The target is the toxin CcdB from Mesorhizobium: MARYDVFAGRVEGSYLLDVQSDLLDDFKTRVVIPLLPITMTPPPMRKLHPILEINGRKLIMATHLIATVPAKELGESRLNITRHHDDIVAALDMLFQGF

The starting antibody Fv, numbered sequentially along each chain: VH: EVQLVESGGGLVQPGGSLRLSCAASGFTFSRYVMNWVRQAPGKGLEWVGFIVEILESTTTEYSTSVKGRFTISRDNSKNTLYLQMNSLRAEDTAVYYCARLYGMVAFDFWGQGTLVTVSS VL: DIQMTQSPSSLSASVGDRVTITCRASSSVDAVHWYQQKPGKAPKLLIYDTSKLQSGVPSRFSGSGSGTDYTLTISSLQPEDFATYYCQQSYSLPWTFGQGTKLEIK

Predicted complex (target, then binder):
């Protein structure tokens, strides 16, 4: 598992983004954020809910739904979105710092 | 085999209330966004709303025509979707369908519907 | 709200005909989905994401389009294809359907 790995979500058609530092790989839990089609939410908050294009599909990062899950419940990594680092960090900063 | 069976339809007076149920089988119910879609007699389809549980959060959304009057809920232990309809109006008269959302894009399975008639 | 307008509202056609139904969105959408409904029955998904056939749907059905303009084509009409067809967007809440196109036997 690596930071910014994307897994299949618990809900069919959704995904989970791993936002946990690689320094914490020995933990039995991962901190994840749901990735949802843009139609699943009211208008997104600009910095908190970035729209990420993944394999030609627009997904909203539902940062306010951040949660911890058992690592064993995550399947195989579907892809890694390190290329979206700046948007992901800005969303986490908005969640935790408000700016 | 995926099955969705609606029940609870009937005749109700304007201003009244009615609760619809949809019994689901043949798939892992908790993994899907579930929807209500309605069709007035001789008319087209209108999306009513959806419910989904994403991690620890339950999210519902409604069309503007029903928001504030209708409430969608689900009981995953009973594989059942519900629609609580309050302050019913004549324009709420329709066949109400339970529908499963595939890939968060389109409705791949529908029940046969239950008729709600709102009339004096 | 995004309005979906289908054209024509109804048409008559013969078995073997090629039929095209159009769907226009009031603002740009990423994809359109198509449903078939026979009298007294629930709708059935035909095409999702504009052009992808649902499992079990015959290859005579096809979909195309982008932006605001989308089409459903039936290449050689069969007796079981006489029904009402709906397009739908799931790009923006509230999700909306076209008003329907009734396809009848000529």
């Amino acid at each position: 598992m690596a930071r910014y790995d994307v897994f299949a979500g618990r809900v069919e058609g959704s995904y989970l983004l791993d936002v946990q530092s690689d320094l914490l790989d020995d933990f039995k839990t991962r901190v994840v954020i749901p990735l949802l089609p843009i139609t699943m939410t009211p208008p997104p908050m600009r910095k908190l809910h970035p729209i990420l294009e993944i394999n030609g599909r627009k997904l909203i990062m539902a940062t306010h739904l951040i949660a911890t899950v058992p690592a064993k419940e995550l399947g195989e990594s579907r892809l890694n979105i390190t290329r979206h680092h700046d948007d992901i960090v800005a969303a986490l900063d908005m969640l935790f710092q408000g700016f | 085999e995926v099955q969705l069976v609606e029940s609870g339809g009937g005749l109700v007076q304007p201003g009244g209330s009615l609760r619809l149920s949809c019994a689901a089988s043949g798939f892992t119910f908790s993994r899907y966004v579930m929807n209500w879609v309605r069709q007035a007699p001789g008319k087209g389809l209108e999306w009513v709303g959806f419910i989904v549980e994403i991690l620890e959060s339950t999210t519902t959304e409604y069309s503007t025509s029903v928001k504030g009057r209708f409430t969608i809920s689900r009981d995953n232990s009973k594989n059942t979707l519900y629609l609580q309809m309050n302050s019913l109006r004549a324009e709420d008269t329709a066949v109400y369908y339970c529908a499963r959302l595939y890939g968060m894009v389109a409705f791949d399975f529908w029940g046969q519907g239950t008729l709600v008639t709102v009339s004096s | 709200d995004i309005q979906m307008t289908q054209s024509p509202s109804s048409l008559s056609a013969s078995v073997g005909d090629r039929v095209t139904i159009t769907c226009r969105a009031s603002s740009s959408v990423d994809a359109v989905h198509w449903y078939q409904q026979k009298p007294g029955k629930a709708p059935k998904l035909l095409i999702y994401d504009t052009s992808k056939l649902q499992s079990g749907v015959p290859s005579r059905f096809s979909g195309s389009g982008s932006g605001t303009d989308y089409t459903l084509t039936i290449s050689s009409l069969q007796p079981e294809d006489f029904a009402t067809y709906y397009c739908q967007q799931s790009y923006s809440l509230p999700w909306t359907f076209g008003q329907g196109t009734k396809l009848e036997i000529k």

All structures and binding effects here come from prediction, not measurement.

## Step 1

Are heavy-chain Val33 to Thr and Gly103 to Pro, with light-chain Leu93 to Pro, likely to reinforce binding?

Result: No, they likely undermine it badly. Originally, Val33 packs against target Met40, Gly103's backbone hydrogen-bonds to target Glu12 and Arg57, and Leu93 meets target Thr41. The variant has no reliable pose, perhaps because prolines constrain both loops.

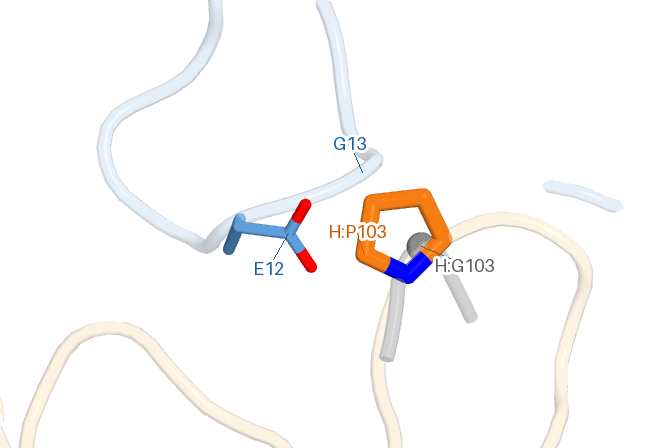
Heavy-chain Gly103 to Pro, overlaid on the incumbent's pose near target Glu12 and Gly13, with old in gray, new in orange and target in blue. Each close-up shows one of several predicted models, with close polar atoms joined by dashes; only those that persist from model to model count as bonds in the text.

## Step 2

Do heavy-chain Val33 to Trp and Met104 to Leu, with light-chain Tyr91 to Ala, enhance binding?

Result: No, predicted binding falls. Trp33 adds a hydrogen bond to target Glu12's backbone, but Leu104 loses methionine's reach to target Val11, Ser14 and Met40. Ala91 gives up target Ile38.

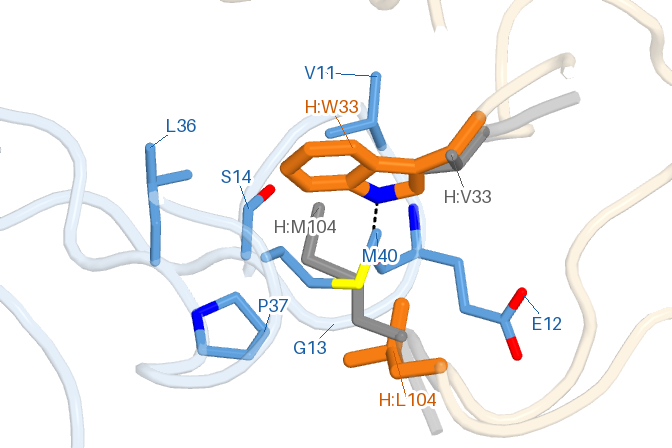
Heavy-chain Met104 to Leu and Val33 to Trp, near target Glu12, Pro37 and Met40.

## Step 3

Should we expect heavy-chain Tyr102 to Asp, with light-chain Asp30 to Gln and Ser90 to Thr, to boost binding?

Result: No, expect a steep decline. The originals only graze target Glu12, Lys58 and Thr39, respectively. With no dependable new pose, contacts cannot explain the drop.

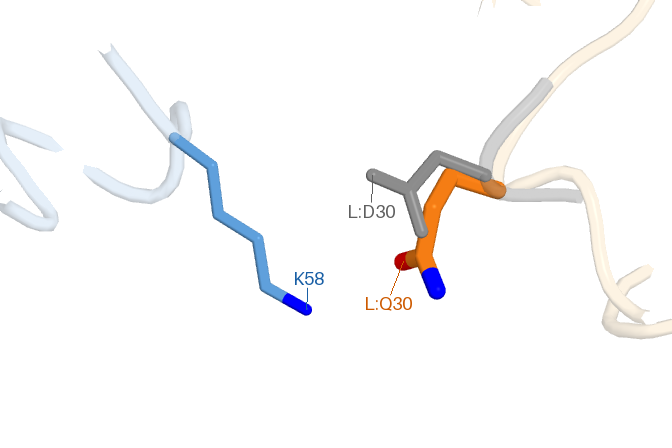
Light-chain Asp30 to Gln, overlaid on the incumbent's pose near target Lys58.

## Step 4

What is the expected effect of heavy-chain Tyr32 to Asn, with light-chain Ser90 to Asp and Leu93 to Glu?

Result: Expected to diminish binding sharply. No convincing pose emerges. The mutations replace side chains resting on target Glu12 and Thr41 and put acids beside an uncharged target loop, either of which could hurt.

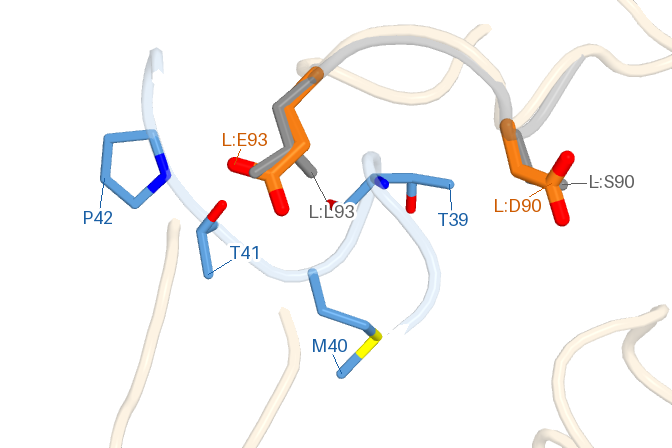
Light-chain Leu93 to Glu and Ser90 to Asp, overlaid on the incumbent's pose near target Thr39 and Thr41.

## Step 5

Are heavy-chain Gly103 to Leu and Met104 to Gly, with light-chain Ser90 to Asp, likely to reinforce binding?

Result: No, they likely weaken it greatly. Met104's broad packing in CDR-H3 is removed, and Asp90 again sits near target Thr39. The pose is uncertain and no culprit is isolated.

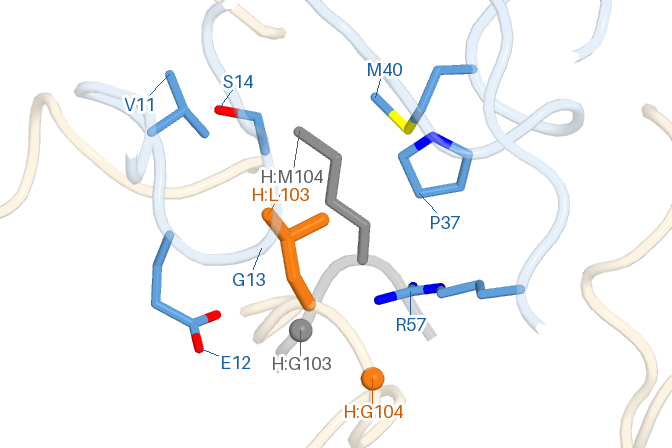
Heavy-chain Met104 to Gly and Gly103 to Leu, overlaid on the incumbent's pose near target Glu12 and Pro37.

## Step 6

Does heavy-chain Gly103 to Lys enhance binding?

Result: Yes, predicted binding improves, making this the incumbent. Lys103 trades glycine's backbone hydrogen bonds for packing against target Glu12, whose negative charge may suit it. Elsewhere, heavy-chain Arg31 packs against that same glutamate, and heavy-chain Glu56 gains a salt bridge to target Arg10.

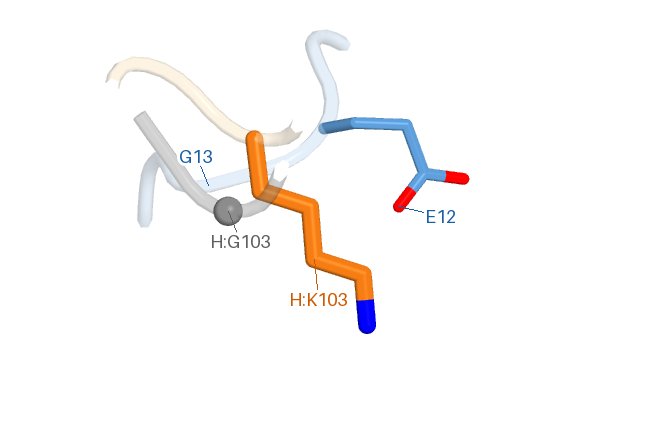
Heavy-chain Gly103 to Lys, near target Glu12 and Gly13.

## Step 7

Should we expect light-chain Asp30 to Glu, Ser90 to Asn and Leu93 to Gln to boost binding?

Result: Yes, a boost is likely, and all three carry forward. Glu30, one carbon longer than aspartate, forms a salt bridge with target Lys58. Asn90 packs against target Thr39, which serine only brushed. Gln93 exchanges packing on target Thr41 and Pro42 for a hydrogen bond to Thr39's backbone. Their separate contributions are unknown.

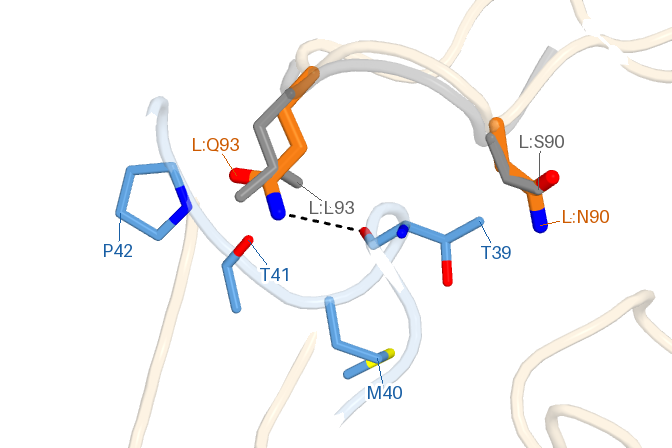
Light-chain Leu93 to Gln and Ser90 to Asn, near target Thr39, Thr41 and Pro42.

## Step 8

What is the expected effect of heavy-chain Glu56 to Ala?

Result: Expected to have little effect, so the incumbent stays. Glu56, in CDR-H2, now barely reaches target Arg10, and alanine makes no lasting contact. Heavy-chain Ser30 and Arg31 engage that arginine in the variant.

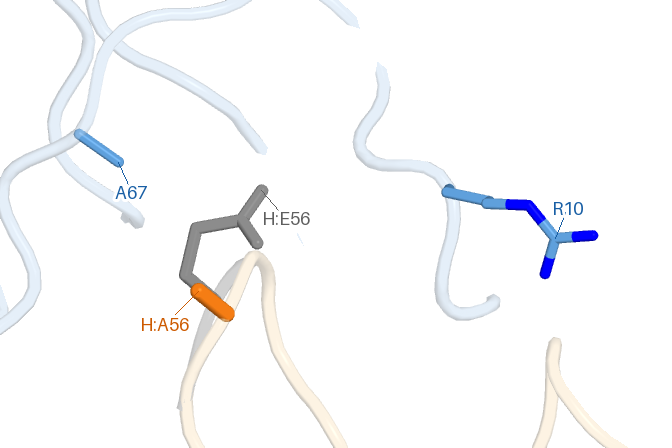
Heavy-chain Glu56 to Ala, near target Arg10 and Ala67.

## Step 9

Are heavy-chain Arg31 to His, Ile54 to Met and Leu55 to Trp likely to reinforce binding?

Result: No, they likely undermine it severely. His31 loses arginine's salt bridge to target Glu12. Met54 swaps target Leu65 for Leu36, while Trp55 leaves target Arg10, Pro34 and Ala67 and reaches Val69. Tryptophan may be too bulky for this largely hydrophobic patch.

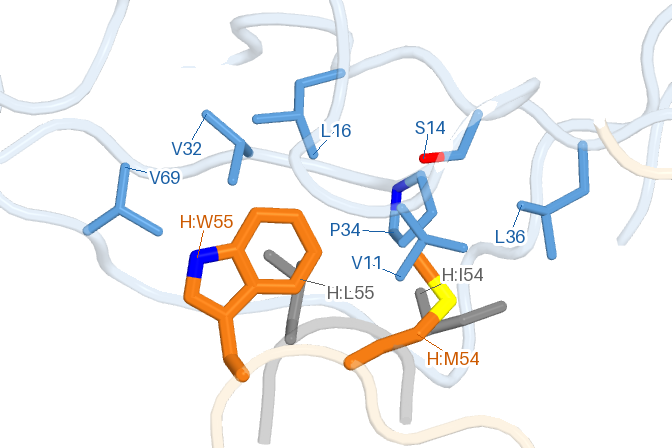
Heavy-chain Leu55 to Trp and Ile54 to Met, near target Leu16, Pro34 and Val69.

## Step 10

Do heavy-chain Lys103 to Leu and Met104 to Glu, with light-chain Gln93 to Ser, enhance binding?

Result: No, predicted binding drops steeply. Glu104 gains a salt bridge to target Arg57 but sheds most of methionine's packing. Leu103 only skims target Glu12, and the shorter Ser93 loses the hydrogen bond to target Thr39.

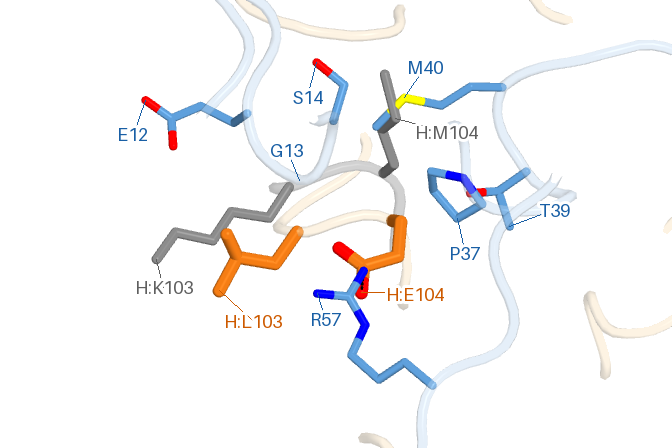
Heavy-chain Met104 to Glu and Lys103 to Leu, near target Glu12, Pro37 and Arg57.

## Step 11

Should we expect heavy-chain Glu56 to Ala and Met104 to Gly, with light-chain Trp95 to His, to boost binding?

Result: Yes, a boost is likely, and this becomes the incumbent. Gly104 gives up methionine's packing but keeps the backbone hydrogen bond to target Thr39. His95 still packs against Thr39, losing tryptophan's hydrogen bond there and its contact with target Met40.

Meanwhile, heavy-chain Phe50 gains target Thr39 and Thr41, and heavy-chain Val52 gains Met40. Smaller side chains may let this target loop settle against CDR-H2. Ala56 changed little alone, which points toward the other two mutations.

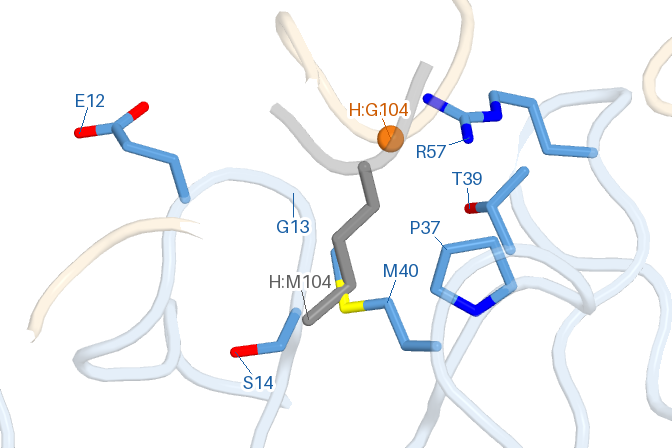
Heavy-chain Met104 to Gly, near target Pro37, Thr39 and Met40.

## Step 12

What is the expected effect of heavy-chain Tyr32 to Leu?

Result: Expected to have little effect, so Tyr32 stays. Both side chains pack against target Glu12, suggesting that this CDR-H1 contact needs no aromatic ring.

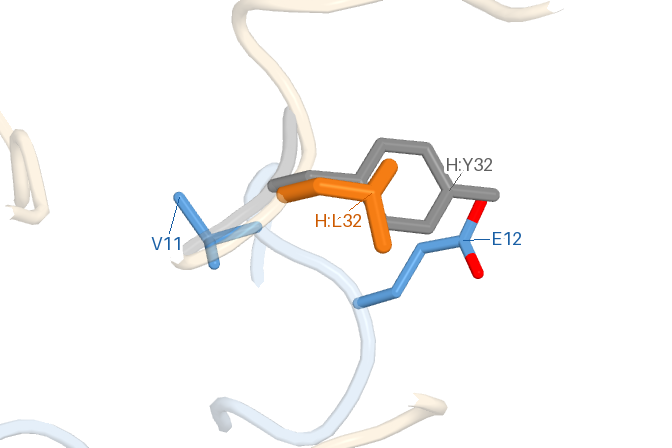
Heavy-chain Tyr32 to Leu, near target Val11 and Glu12.

## Step 13

Are heavy-chain Ser30 to Arg and Leu55 to Lys, with light-chain Asn90 to Leu, likely to reinforce binding?

Result: No, they likely undermine it. Arg30 loses serine's hydrogen bond to target Arg10, and Lys55 loses leucine's contact with target Pro34. Leu90 still meets target Thr39. Positive charge may sit poorly near Arg10 or the hydrophobic patch.

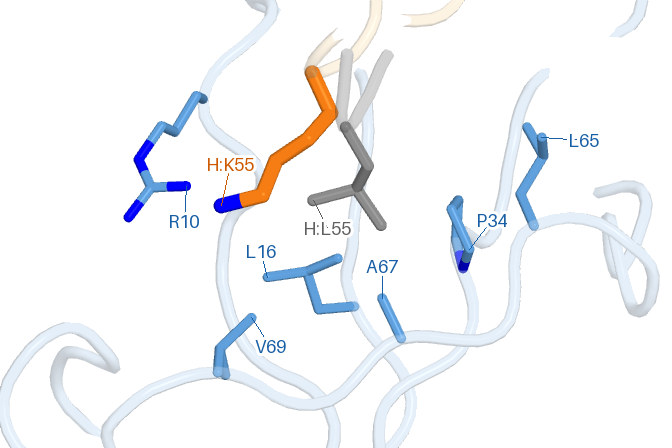
Heavy-chain Leu55 to Lys, near target Arg10, Pro34 and Val69.

## Step 14

Does heavy-chain Gly104 to Ile enhance binding?

Result: No, predicted binding falls sharply. Ile104 keeps the backbone hydrogen bond to target Thr39 and adds packing against target Gly13, Pro37 and Arg57, while light-chain Gln93 stops packing against target Ile38. Extra contacts need not mean a better fit: the branched side chain may strain CDR-H3 or nudge the target loop.

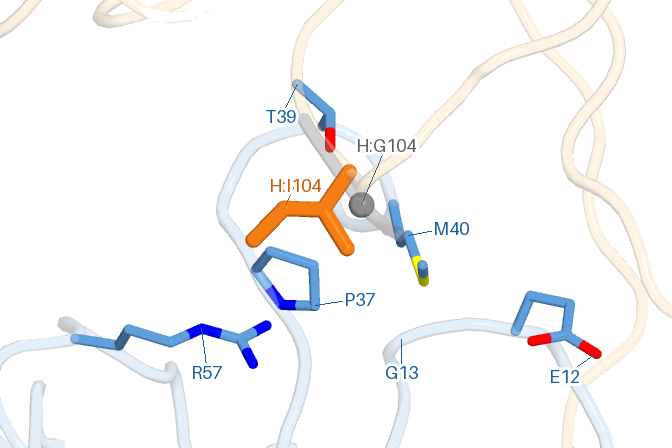
Heavy-chain Gly104 to Ile, near target Gly13, Pro37 and Arg57.

## Step 15

Should we expect heavy-chain Tyr32 to Phe and Phe50 to Leu, with light-chain Gln93 to Phe, to boost binding?

Result: No, expect a large decline. Phe32 preserves the target Glu12 contact. But Leu50 only grazes the target Thr39 to Thr41 stretch that phenylalanine covered, and Phe93 replaces glutamine's hydrogen bonds to the target Ile38 and Thr41 backbone with packing. Either loss could matter.

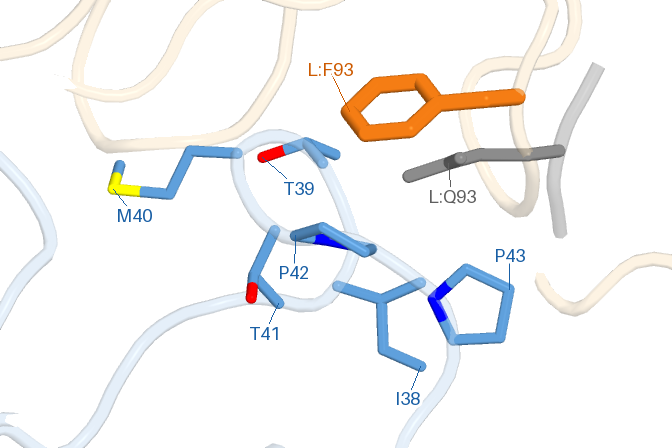
Light-chain Gln93 to Phe, near target Ile38, Thr41 and Pro42.

## Step 16

What is the expected effect of heavy-chain Ser30 to Gly?

Result: Expected to have little effect, and the incumbent stands. Glycine's backbone hydrogen-bonds to target Arg10, apparently standing in for serine's hydroxyl.

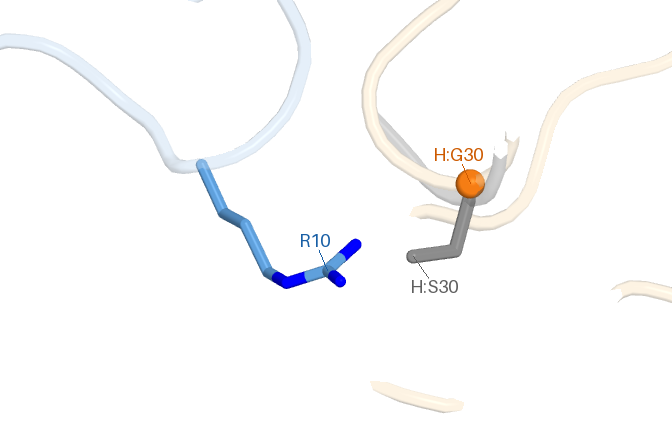
Heavy-chain Ser30 to Gly, near target Arg10.

## Step 17

Are heavy-chain Ser30 to Asp and Leu55 to Met, with light-chain Asn90 to Leu, likely to reinforce binding?

Result: No, binding is likely left as is, and none is kept. Asp30 forms a salt bridge with target Arg10, Met55 keeps target Pro34 and adds Ala67, and Leu90 retains target Thr39. Leucine's tolerance here suggests that Arg30 or Lys55 drove the decline in step 13.

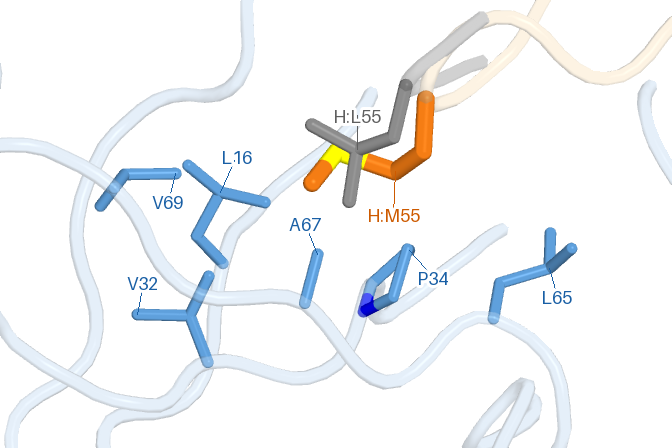
Heavy-chain Leu55 to Met, near target Pro34 and Ala67.

## Step 18

Does heavy-chain Ser30 to Pro enhance binding?

Result: No, predicted binding is essentially unaltered, so Ser30 stays. Proline drops the hydrogen bond to target Arg10 and merely brushes target Val11, suggesting that the bond contributes little.

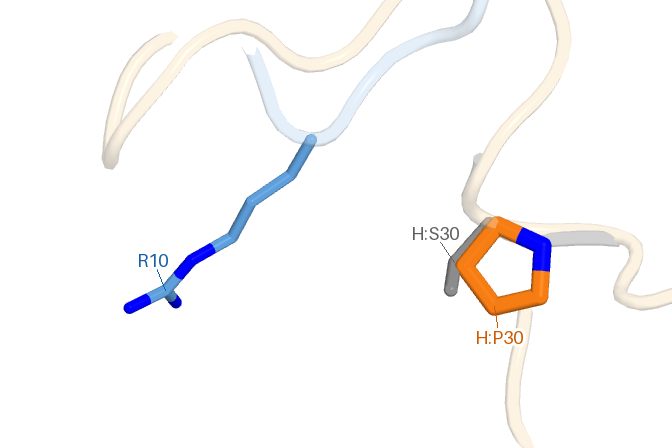
Heavy-chain Ser30 to Pro, near target Arg10.

## The final design

The best design comes from step 11, with a confidently modelled interface and far better predicted binding than the start. It carries heavy-chain Ala56, Lys103 and Gly104, and light-chain Glu30, Asn90, Gln93 and His95.

Its sequence: VH: EVQLVESGGGLVQPGGSLRLSCAASGFTFSRYVMNWVRQAPGKGLEWVGFIVEILASTTTEYSTSVKGRFTISRDNSKNTLYLQMNSLRAEDTAVYYCARLYKGVAFDFWGQGTLVTVSS VL: DIQMTQSPSSLSASVGDRVTITCRASSSVEAVHWYQQKPGKAPKLLIYDTSKLQSGVPSRFSGSGSGTDYTLTISSLQPEDFATYYCQQNYSQPHTFGQGTKLEIK

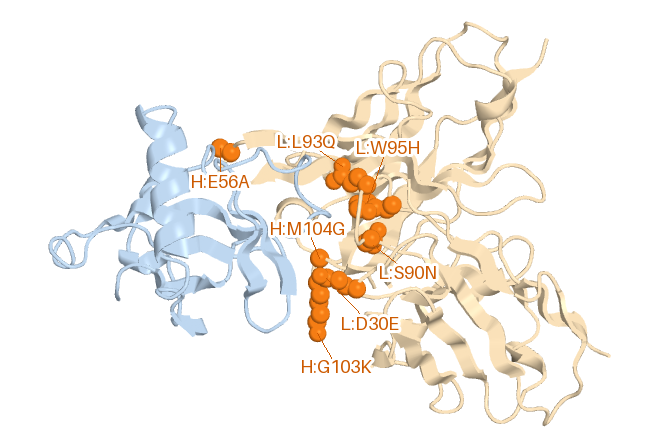
The final complex, with the target pale blue, the binder pale orange and mutated side chains as orange spheres.

## What CcdB wants

The predictions favor a close fit around the target's Ile38 to Pro42 loop. Heavy-chain Phe50 supplies an aromatic face, with Val33, Val52 and Leu101 around target Met40, and heavy-chain Gly104 offers a backbone hydrogen bond without bulk. Light-chain Gln93 bonds to the loop's backbone, while Asn90 and His95 flank target Thr39.

Around target Pro34, the favored side chains are medium-sized and hydrophobic, like heavy-chain Ile54 and Leu55. Light-chain Glu30 complements target Lys58, and heavy-chain Arg31 and Tyr32 hold target Glu12. Heavy-chain Lys103 helps when introduced, though it has no steady contact in the final model. Heavy-chain positions 30 and 56 look forgiving.

The clearest thing to avoid is isoleucine at heavy-chain 104. Evidence from combined mutations also cautions against tryptophan or lysine at heavy-chain 55, shrinking heavy-chain Phe50, aspartate at light-chain 90, and replacing light-chain Gln93 with serine or phenylalanine.